Substitutions in a nanobody against a regulator of ribonuclease activity B domain-containing protein

The nanobody covers a set of target strands bearing tyrosines and charged residues, a neighbouring loop rich in aromatic rings, and a little helical surface. The target is a regulator of ribonuclease activity B domain-containing protein from Hyphomicrobiales, and the sequence shown may be one domain of it.

Target sequence: MLRRLFPLCMAFVSSVMPVVGSTAMSNDFEKNEEVRQILRKQGDDSRTARVVQHYAYFQTSEARDLYRDFLFARGYKVDRESHQDPYFNPWGIVFSKVQVPNDIDVETEELDINAAKFGGEYDGWESGIVRSP

Starting nanobody: QVQLVESGGGSAQPGGSLRLSCAVSGSISGILAMGWFRQAPGKQRELVARIRGFSGKTNYADSVKGRFTISRDNGWNTVYLQSNSLKPEDSAVYYCNVLDDDPSTGIVYEYWGQGTQVTVSS

Co-folded model of the target and the binder:
């Protein structure tokens, strides 16, 4: 069955406006803004599309496989998978998609929520430098 | 070459505190995680605490939850373990560990420190 996705910002907007700064989305926004500030210091205003690479980790390979299916449905490419003893959530997945870092917050929220749904964790993202004209 | 050097070990009384430090030097590409492990005589090495490189999310072994806190500086030059309410069963050699990801090759390197002894008197 195809997954039904409502626009995350529409579903989240009803809860975000009165409590901005107290939600997981507010915390994730600040982490994303930190990465964007690092890019900005390198002459990259975060407004150009480029490959963005993401990191997530799971308690079992089965949970990671479920997350991989979710990622494919969203157009991500899986770059690599790993099993890193001795950490909690040792089943890692690195995945990528062409995205605009200035516009990424809704997508990273979705990545975070779905990783948690399968008992894992979304760790964040990085990208190469794309200097502004 | 990456080097990890632990410090801050020593002797403590039950209920006391120690702060362990791990200084990280060398060429690091991208820290996926840093962690503290410990090994008591005759026991397997166990994970004590972990911090993720991008999110800063932390996890703890059940035996230390509420008593130990892992943290790091902004530049990832040093990772700390604040060890409070120490018990004799916390006596062990504590090791710092770093997972370093080279995104250009996809190779993850694992580095270990030499260890620092923590002894809590009974």
């Amino acid at each position: 069955m195809l997954r039904r996705l409502f626009p995350l910002c529409m579903a989240f907007v009803s809860s975000v406006m009165p409590v901005v700064g107290s939600t997981a989305m507010s915390n994730d926004f600040e982490k994303n803004e930190e990465v964007r500030q690092i890019l900005r210091k390198q002459g990259d205003d975060s407004r150009t599309a480029r490959v963005v690479q993401h990191y997530a980790y799971f308690q079992t390979s089965e949970a990671r496989d479920l997350y991989r299916d979710f990622l494919f449905a969203r157009g991500y490419k899986v770059d690599r998978e790993s099993h890193q003893d001795p950490y909690f959530n040792p089943w890692g997945i690195v995945f990528s998609k062409v995205q605009v870092p200035n516009d990424i917050d809704v997508e990273t929220e979705e990545l975070d929520i779905n990783a948690a749904k399968f008992g894992g964790e979304y760790d964040g993202w990085e990208s190469g430098i794309v200097r502004s004209p | 070459q990456v080097q990890l050097v632990e410090s801050g070990g020593g002797s403590a009384q039950p209920g006391g505190s120690l702060r362990l430090s791990c200084a990280v030097s060398g060429s690091i590409s991208g820290i996926l995680a840093m962690g503290w492990f410990r090994q008591a005589p005759g026991k397997q090495r166990e994970l004590v605490a972990r911090i993720r490189g991008f999110s800063g999310k932390t996890n703890y072994a059940d035996s230390v939850k509420g008593r130990f806190t892992i943290s790091r500086d902004n530049g990832w030059n040093t990772v700390y373990l604040q060890s409070n309410s120490l018990k004799p069963e916390d006596s062990a050699v504590y090791y710092c560990n770093v997972l370093d990801d080279d995104p250009s090759t996809g190779i993850v390197y694992e580095y270990w420190g030499q260890g620092t002894q923590v002894t809590v008197s009974s």

All structures and effects on binding are computed predictions, not measurements. Residues are numbered sequentially along each chain, without an antibody scheme. Every substitution is in the binder, and each mutant is built on and compared with the running best, initially the starting nanobody.

What do Ala33→Gly in CDR1 and Phe54→Ser in CDR2 do? Ala33 grazes target Tyr87, while Phe54 lies against target Tyr55, Asp123 and Glu126. The result is a large predicted loss, and the mutant is dropped. The model cannot place it reliably. Losing the ring's broad surface is a plausible cause, though the flexible glycine may contribute.

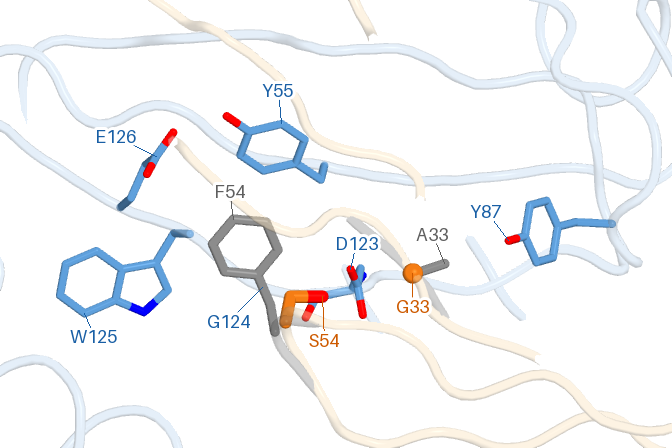
Phe54→Ser and Ala33→Gly on the earlier pose, with old side chains gray, new ones orange, and target residues including Tyr55 and Tyr87 blue. Only one of the repeated predictions is pictured each time, with dashes for its possible hydrogen bonds; only those that persist from model to model count as bonds in the text.

How does CDR2 respond to Arg52→Lys with Phe54→Val? Phe54 covers target Tyr55. Arg52 rests on target Tyr57 and Asp123, forms a salt bridge with Glu121, and hydrogen bonds to the backbone of Phe88 and Asn89. Predicted binding is greatly reduced, and no dependable pose emerges. Lysine keeps the charge but probably cannot reproduce arginine's spread of hydrogen bonds, and valine offers less surface than a ring.

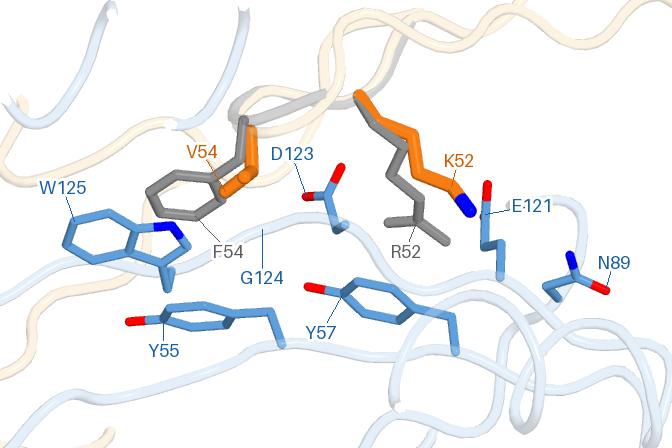
Arg52→Lys and Phe54→Val on the earlier pose, near target Tyr55, Tyr57 and Glu121.

What about the neighbouring Gly53→Ser and Ser55→Leu? Gly53 brushes target Asp123, which Ser55 holds through backbone and side-chain hydrogen bonds. By the model, this mutant is less likely to bind, so the starting nanobody stays. The new pose is uncertain, but leucine has no hydroxyl to offer the aspartate, which may matter.

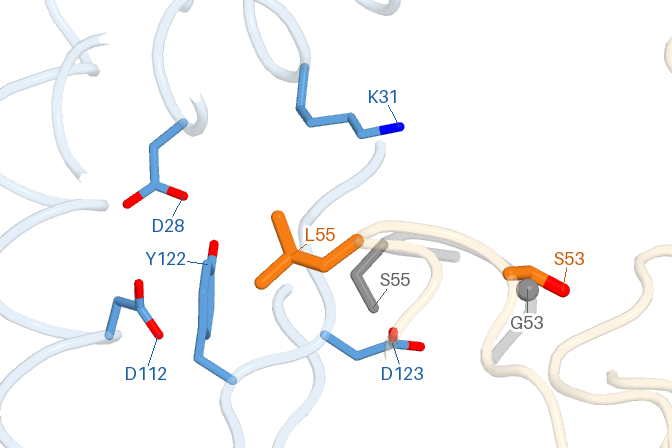
Gly53→Ser and Ser55→Leu on the earlier pose, near target Lys31 and Asp123.

What comes of Gly30→Asp in CDR1 and Asp100→Ser in CDR3? Neither old residue has a lasting contact with the target. Predicted binding is improved, and this mutant becomes the running best. The pose shifts, with Asp30 near the like charge of target Glu126 and Ser100 still lacking a steady partner. These contacts do not explain the gain.

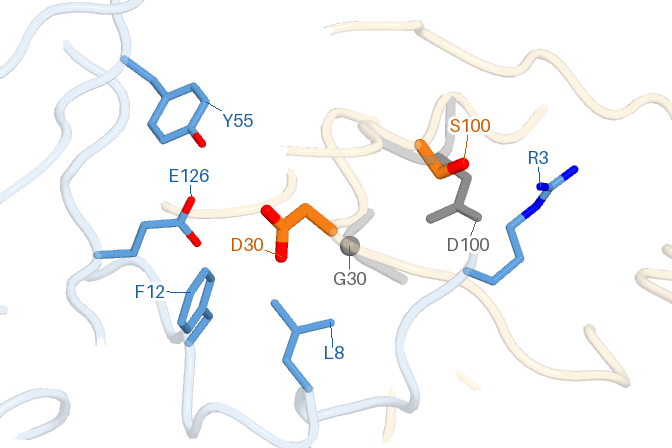
Gly30→Asp and Asp100→Ser, shown with target Tyr55 and Glu126.

What does Arg50→Asn do on its own? This CDR2 arginine leans on target Tyr87 and forms a salt bridge with Glu121. The substitution brings a predicted gain and is carried forward. Asn50 gives up the salt bridge but touches target Tyr87 and Phe88 and hydrogen bonds to the Phe88 backbone, while binder Phe54 now reaches target Gly124. A shorter polar side chain seems to let the nanobody settle better against the aromatic loop.

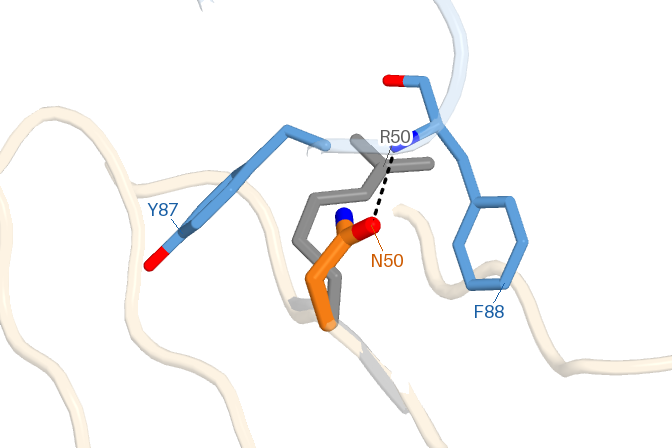
Arg50→Asn beside target Tyr87 and Phe88.

How does Gly56→Ile fare? The glycine, in CDR2, only skims target Asp123. Predicted binding is reduced, so glycine stays. In the shifted pose, Ile56 meets target Met10, and binder Phe54 loses target Gly124. A bulky, branched residue may disturb a loop shape that glycine allows.

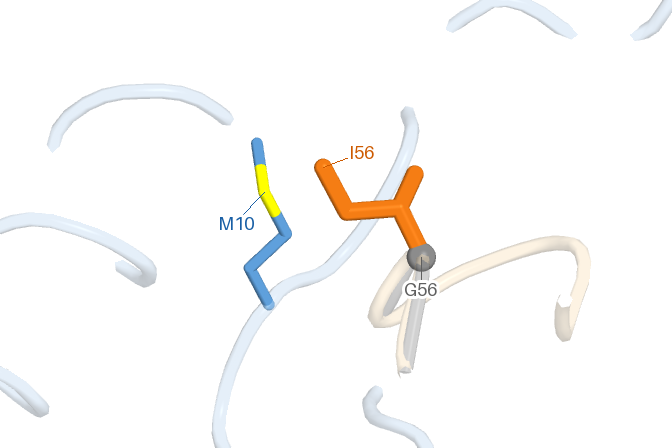
Gly56→Ile beside target Met10.

What happens with Asn50→Leu and, in CDR3, Val98→Thr? Asn50 touches target Tyr87 and Phe88 and bonds to the latter's backbone, while Val98 has only a glancing contact with Tyr87. The model finds this mutant far less likely to bind. Leu50 keeps both ring contacts without the hydrogen bond, Thr98 remains marginal, and binder Phe54 leaves target Gly124. Lost polarity at position 50 could be responsible, although the threonine cannot be excluded.

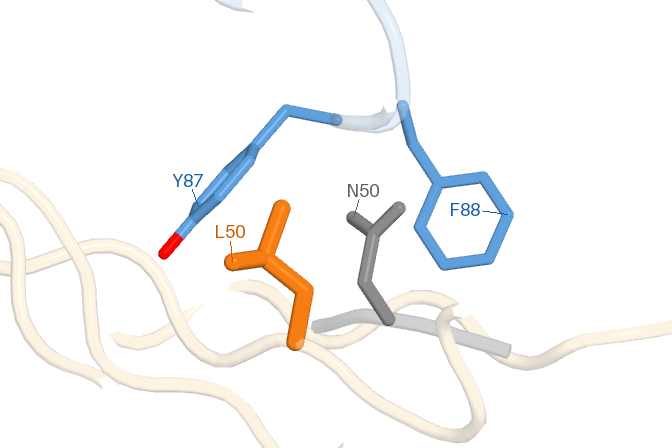
Asn50→Leu with target Tyr87 and Phe88.

And Asn50→Lys with Phe54→Ile? Asn50 sits on the target's aromatic loop, and Phe54 spans target Tyr55, Asp123, Gly124 and Glu126, its backbone bonding to Asp123. A large predicted loss follows, with no trustworthy pose. Lysine restores a long cation where asparagine did better than arginine, and isoleucine branches next to the backbone, so either may fit poorly.

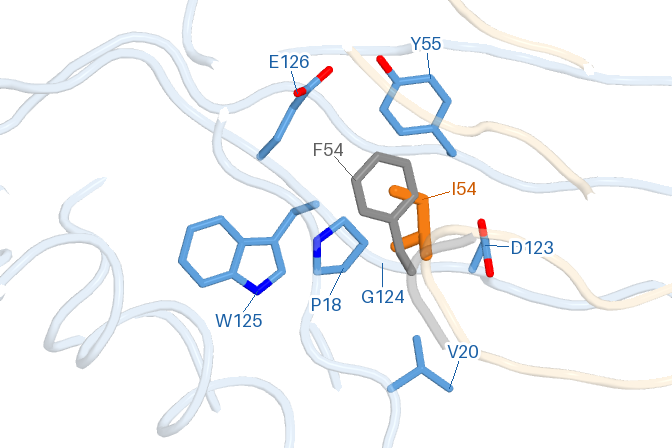
Phe54→Ile on the earlier pose, near target Tyr55, Asp123 and Trp125.

What is the effect of Phe54→Met with Ser104→Lys and Gly106→Ser in CDR3? Phe54 occupies the patch around target Tyr55, Ser104 has no regular partner, and Gly106 grazes target Arg80. Predicted binding is essentially unchanged, and the running best stands. Met54 keeps the ring's contacts and adds target Trp125, while the CDR3 residues gain nothing. This suggests that position 54 need not be aromatic.

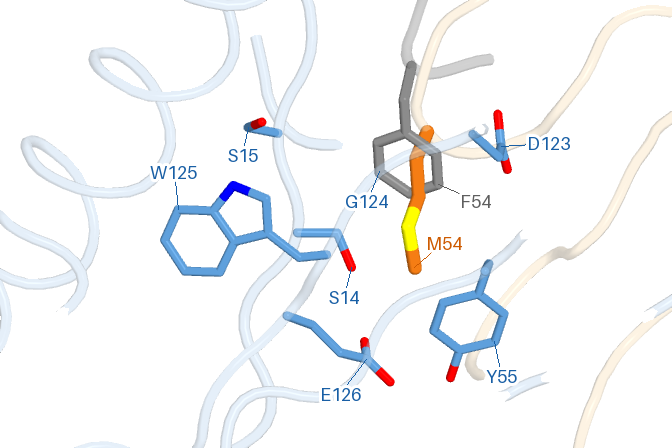
Phe54→Met among target Tyr55, Asp123, Gly124 and Trp125.

Where do Ser55→Pro, Leu99→Pro and Gly106→Ser lead? Ser55 hydrogen bonds to target Lys31 and Asp123, Leu99 in CDR3 rests on target Tyr87, and Gly106 brushes target Arg80. Predicted binding is sharply reduced. Pro55 hardly reaches target Glu34 and Asp123, Pro99 touches target Gln84 and Tyr87, and Ser106 has no steady contact. Binder Arg52 also loses its salt bridge to target Glu121. Proline lacks both a hydroxyl and a backbone NH, so the broken bonds at position 55 are a likely contributor.

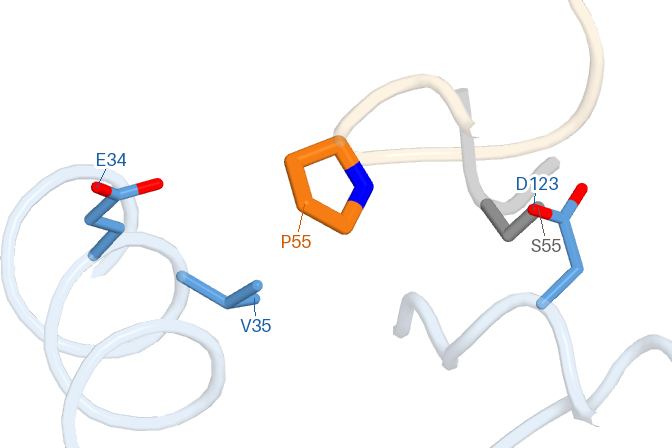
Ser55→Pro with target Glu34, Val35 and Asp123.

What follows from Asp30→Asn and, in CDR2, Thr58→Leu? Asp30 lies near target Glu126, and Thr58 makes no consistent contact. The pair gives a predicted loss and is set aside. Asn30 lightly touches target Tyr55 and Glu126, Leu58 finds no partner, and binder Phe54 slips off target Gly124. Removing a charge repulsion would ordinarily help, so the substituted residues' contacts leave this result unexplained.

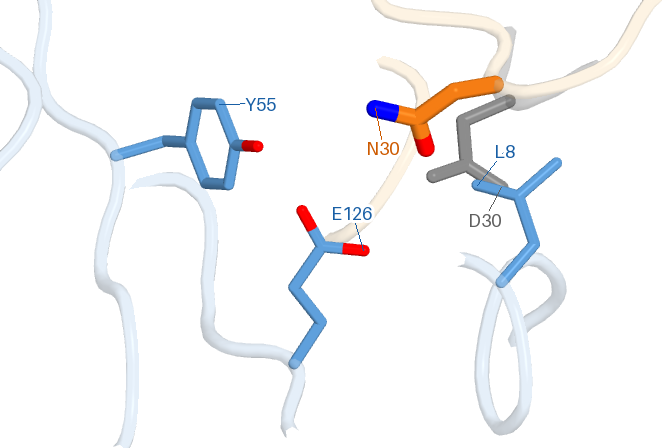
Asp30→Asn near target Tyr55 and Glu126.

How do Leu32→Tyr in CDR1 and Pro103→Tyr in CDR3 compare? Leu32 sits against target Tyr55, and Pro103 just reaches target Phe6. This mutant is much less likely to bind, by the model. Tyr32 leaves target Tyr55 for Tyr57 and Gln84, hydrogen bonding to Ser82 and Gln84, while Tyr103 meets target Gln53. The larger rings may make these contacts at the cost of a poorer overall fit.

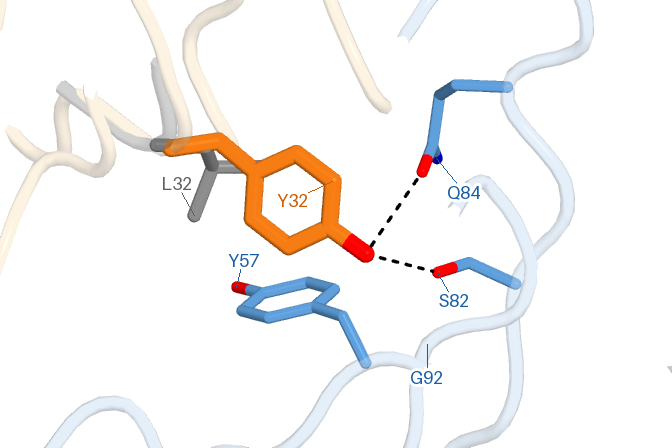
Leu32→Tyr with target Tyr57, Ser82 and Gln84.

What do Asn50→Tyr and Arg52→Leu bring? Both old residues bond to the backbone of the target's aromatic loop, and Arg52 also engages target Tyr57, Gln84, Glu121 and Asp123. The predicted loss is large. Tyr50 keeps the ring contacts and bonds to target Glu121. Leu52 touches target Tyr57, Glu121 and Asp123 but makes no polar bonds, and binder Asn97 no longer presses on target Tyr87. The tyrosine probably cannot make up for arginine's network.

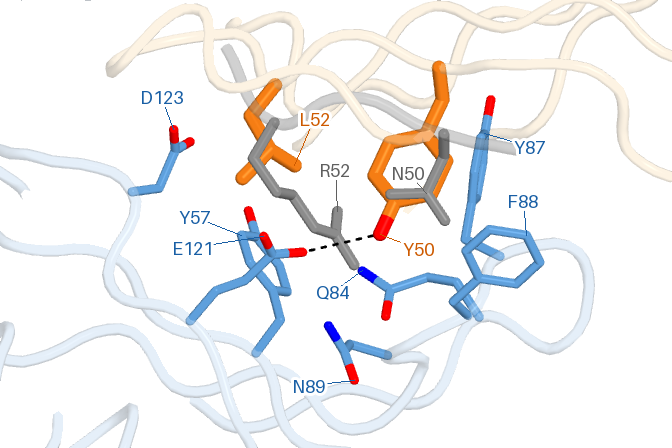
Asn50→Tyr and Arg52→Leu among target Tyr57, Tyr87, Phe88 and Glu121.

What about Phe54→Leu with Lys57→Asn, both in CDR2? Phe54 covers the target's Tyr55 patch, while Lys57 forms a salt bridge with target Asp112 and bonds to the Tyr122 backbone. The model rates this mutant more likely to bind, making it the running best. Leu54 keeps target Tyr55, Asp123 and Gly124 and exchanges Glu126 for Trp125. Asn57 trades lysine's partners for a hydrogen bond to target Glu121. Leucine may suit the patch's shape, though neither substitution is tested alone.

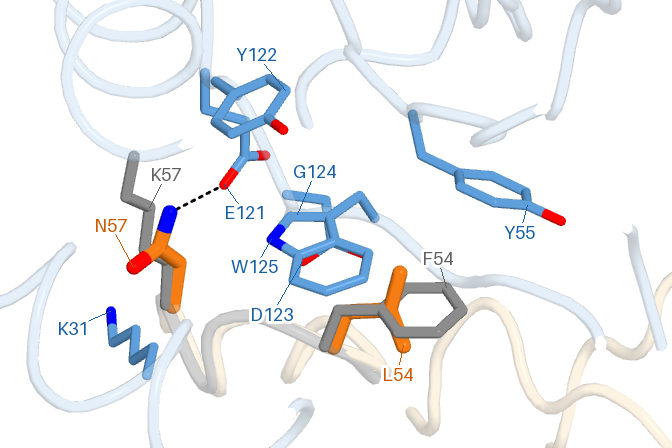
Phe54→Leu and Lys57→Asn with target Tyr55, Glu121, Asp123 and Trp125.

How do Arg52→Ala and Leu99→Met fare? Arg52 links the target's loop backbone to its strands, including Glu121, and Leu99 lies on target Gln84 and Tyr87. Predicted binding is greatly reduced, and the model settles on no reliable pose. Alanine can make none of arginine's side-chain bonds, which is the likelier cause, though methionine may add to it.

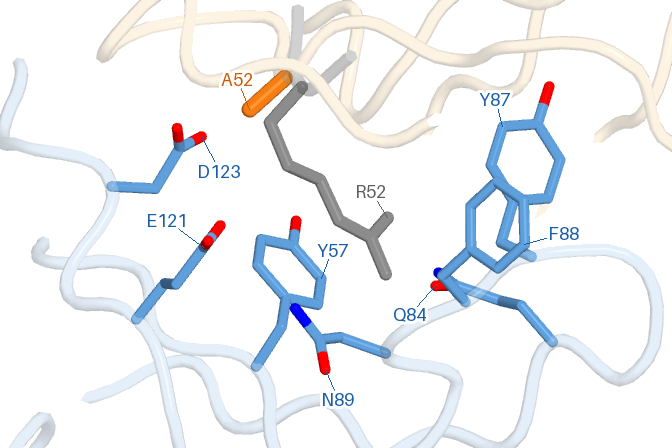
Arg52→Ala with target Tyr57, Phe88, Glu121 and Asp123.

What happens with Asp30→Gly, Gly35→His and Asn57→Lys? Asp30 is near target Glu126, the backbone of Gly35 in CDR1 bonds to target Tyr87, and Asn57 bonds to target Glu121. Together the substitutions give a predicted gain, and all are kept. Gly30 has no steady contact, His35 lies against target Tyr87, and Lys57 regains target Asp112 and Tyr122. As the pose shifts, binder Arg52, Pro103 and Val108 add contacts with target Glu121, Arg80 and Gln84, respectively. Binder Ala33 and Asn50 stop resting on Tyr87, and Asn50 loses its bond to target Phe88. Relieved repulsion, ring packing and the restored salt bridge could each help.

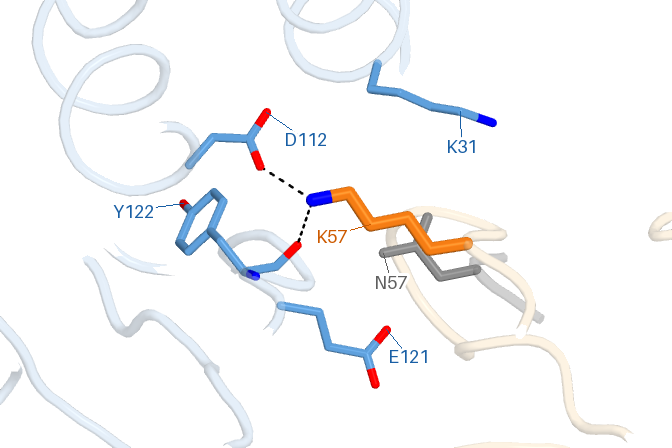
Asn57→Lys with target Asp112, Glu121 and Tyr122.

What do Lys57→Pro and Asn59→Ser do in CDR2? Lys57 holds target Asp112 and Tyr122, and Asn59 touches target Phe88 and bonds to Glu121. The mutant is far less likely to bind, by the model, and is dropped. Its pose is unresolved, but proline removes the charge and constrains the backbone, while serine may be too short to reach asparagine's partners.

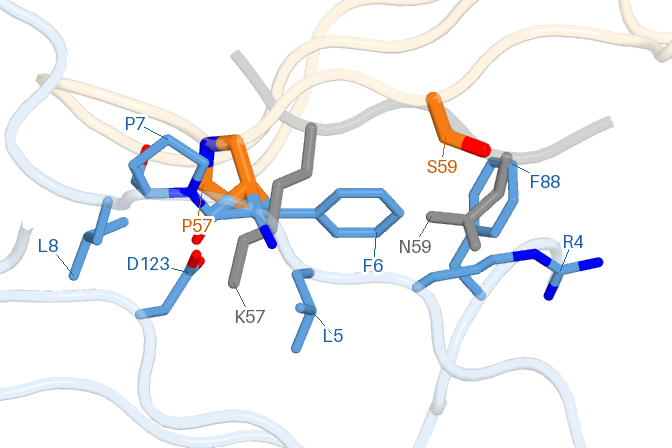
Lys57→Pro and Asn59→Ser on the earlier pose, with target residues including Phe88 and Asp123.

The best design overall carries Gly35→His, Arg50→Asn, Phe54→Leu and Asp100→Ser, with positions 30 and 57 back at their starting residues. Its predicted binding is greatly improved over the start, and its interface is modelled with confidence.

Final nanobody: QVQLVESGGGSAQPGGSLRLSCAVSGSISGILAMHWFRQAPGKQRELVANIRGLSGKTNYADSVKGRFTISRDNGWNTVYLQSNSLKPEDSAVYYCNVLSDDPSTGIVYEYWGQGTQVTVSS

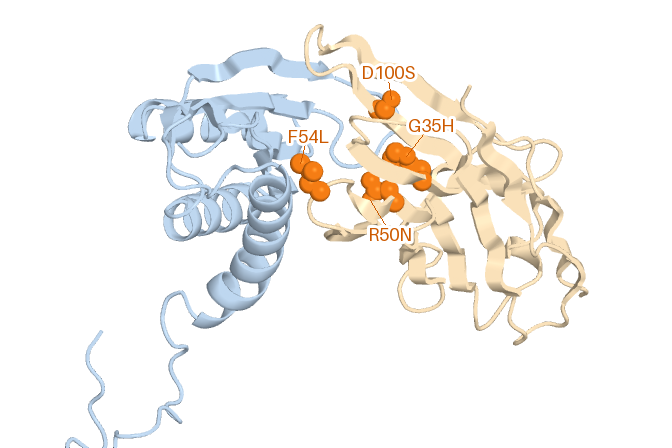
The final complex, with the target pale blue, the binder pale orange and side chains that differ from the start as orange spheres.

The predictions favor a binder whose CDR2 complements the target's acidic residues. That means arginine at 52 for target Glu121 and the Phe88 backbone, serine at 55 for target Asp123, and lysine at 57 for target Asp112, although asparagine at 57 also appears in a predicted gain. Position 50 does best with the small, neutral, polar asparagine. Position 54 suits leucine, methionine or phenylalanine against target Tyr55 and the strand around Gly124. Binder His35, Phe37, Leu47, Asn59, Asn97, Leu99 and Glu110 surround the target's Tyr87 and Phe88 with hydrophobic surface and polar groups, while Leu32 covers target Tyr55 and Asp101 pairs with target Arg80.

The predictions disfavor isoleucine in place of binder Gly56, and arginine compared with asparagine at 50. They also argue against replacing Arg52 or Ser55, against serine, valine or isoleucine at 54, against proline at 57, and against tyrosines at 32 and 103, though these warnings rest on mutants with several substitutions at once.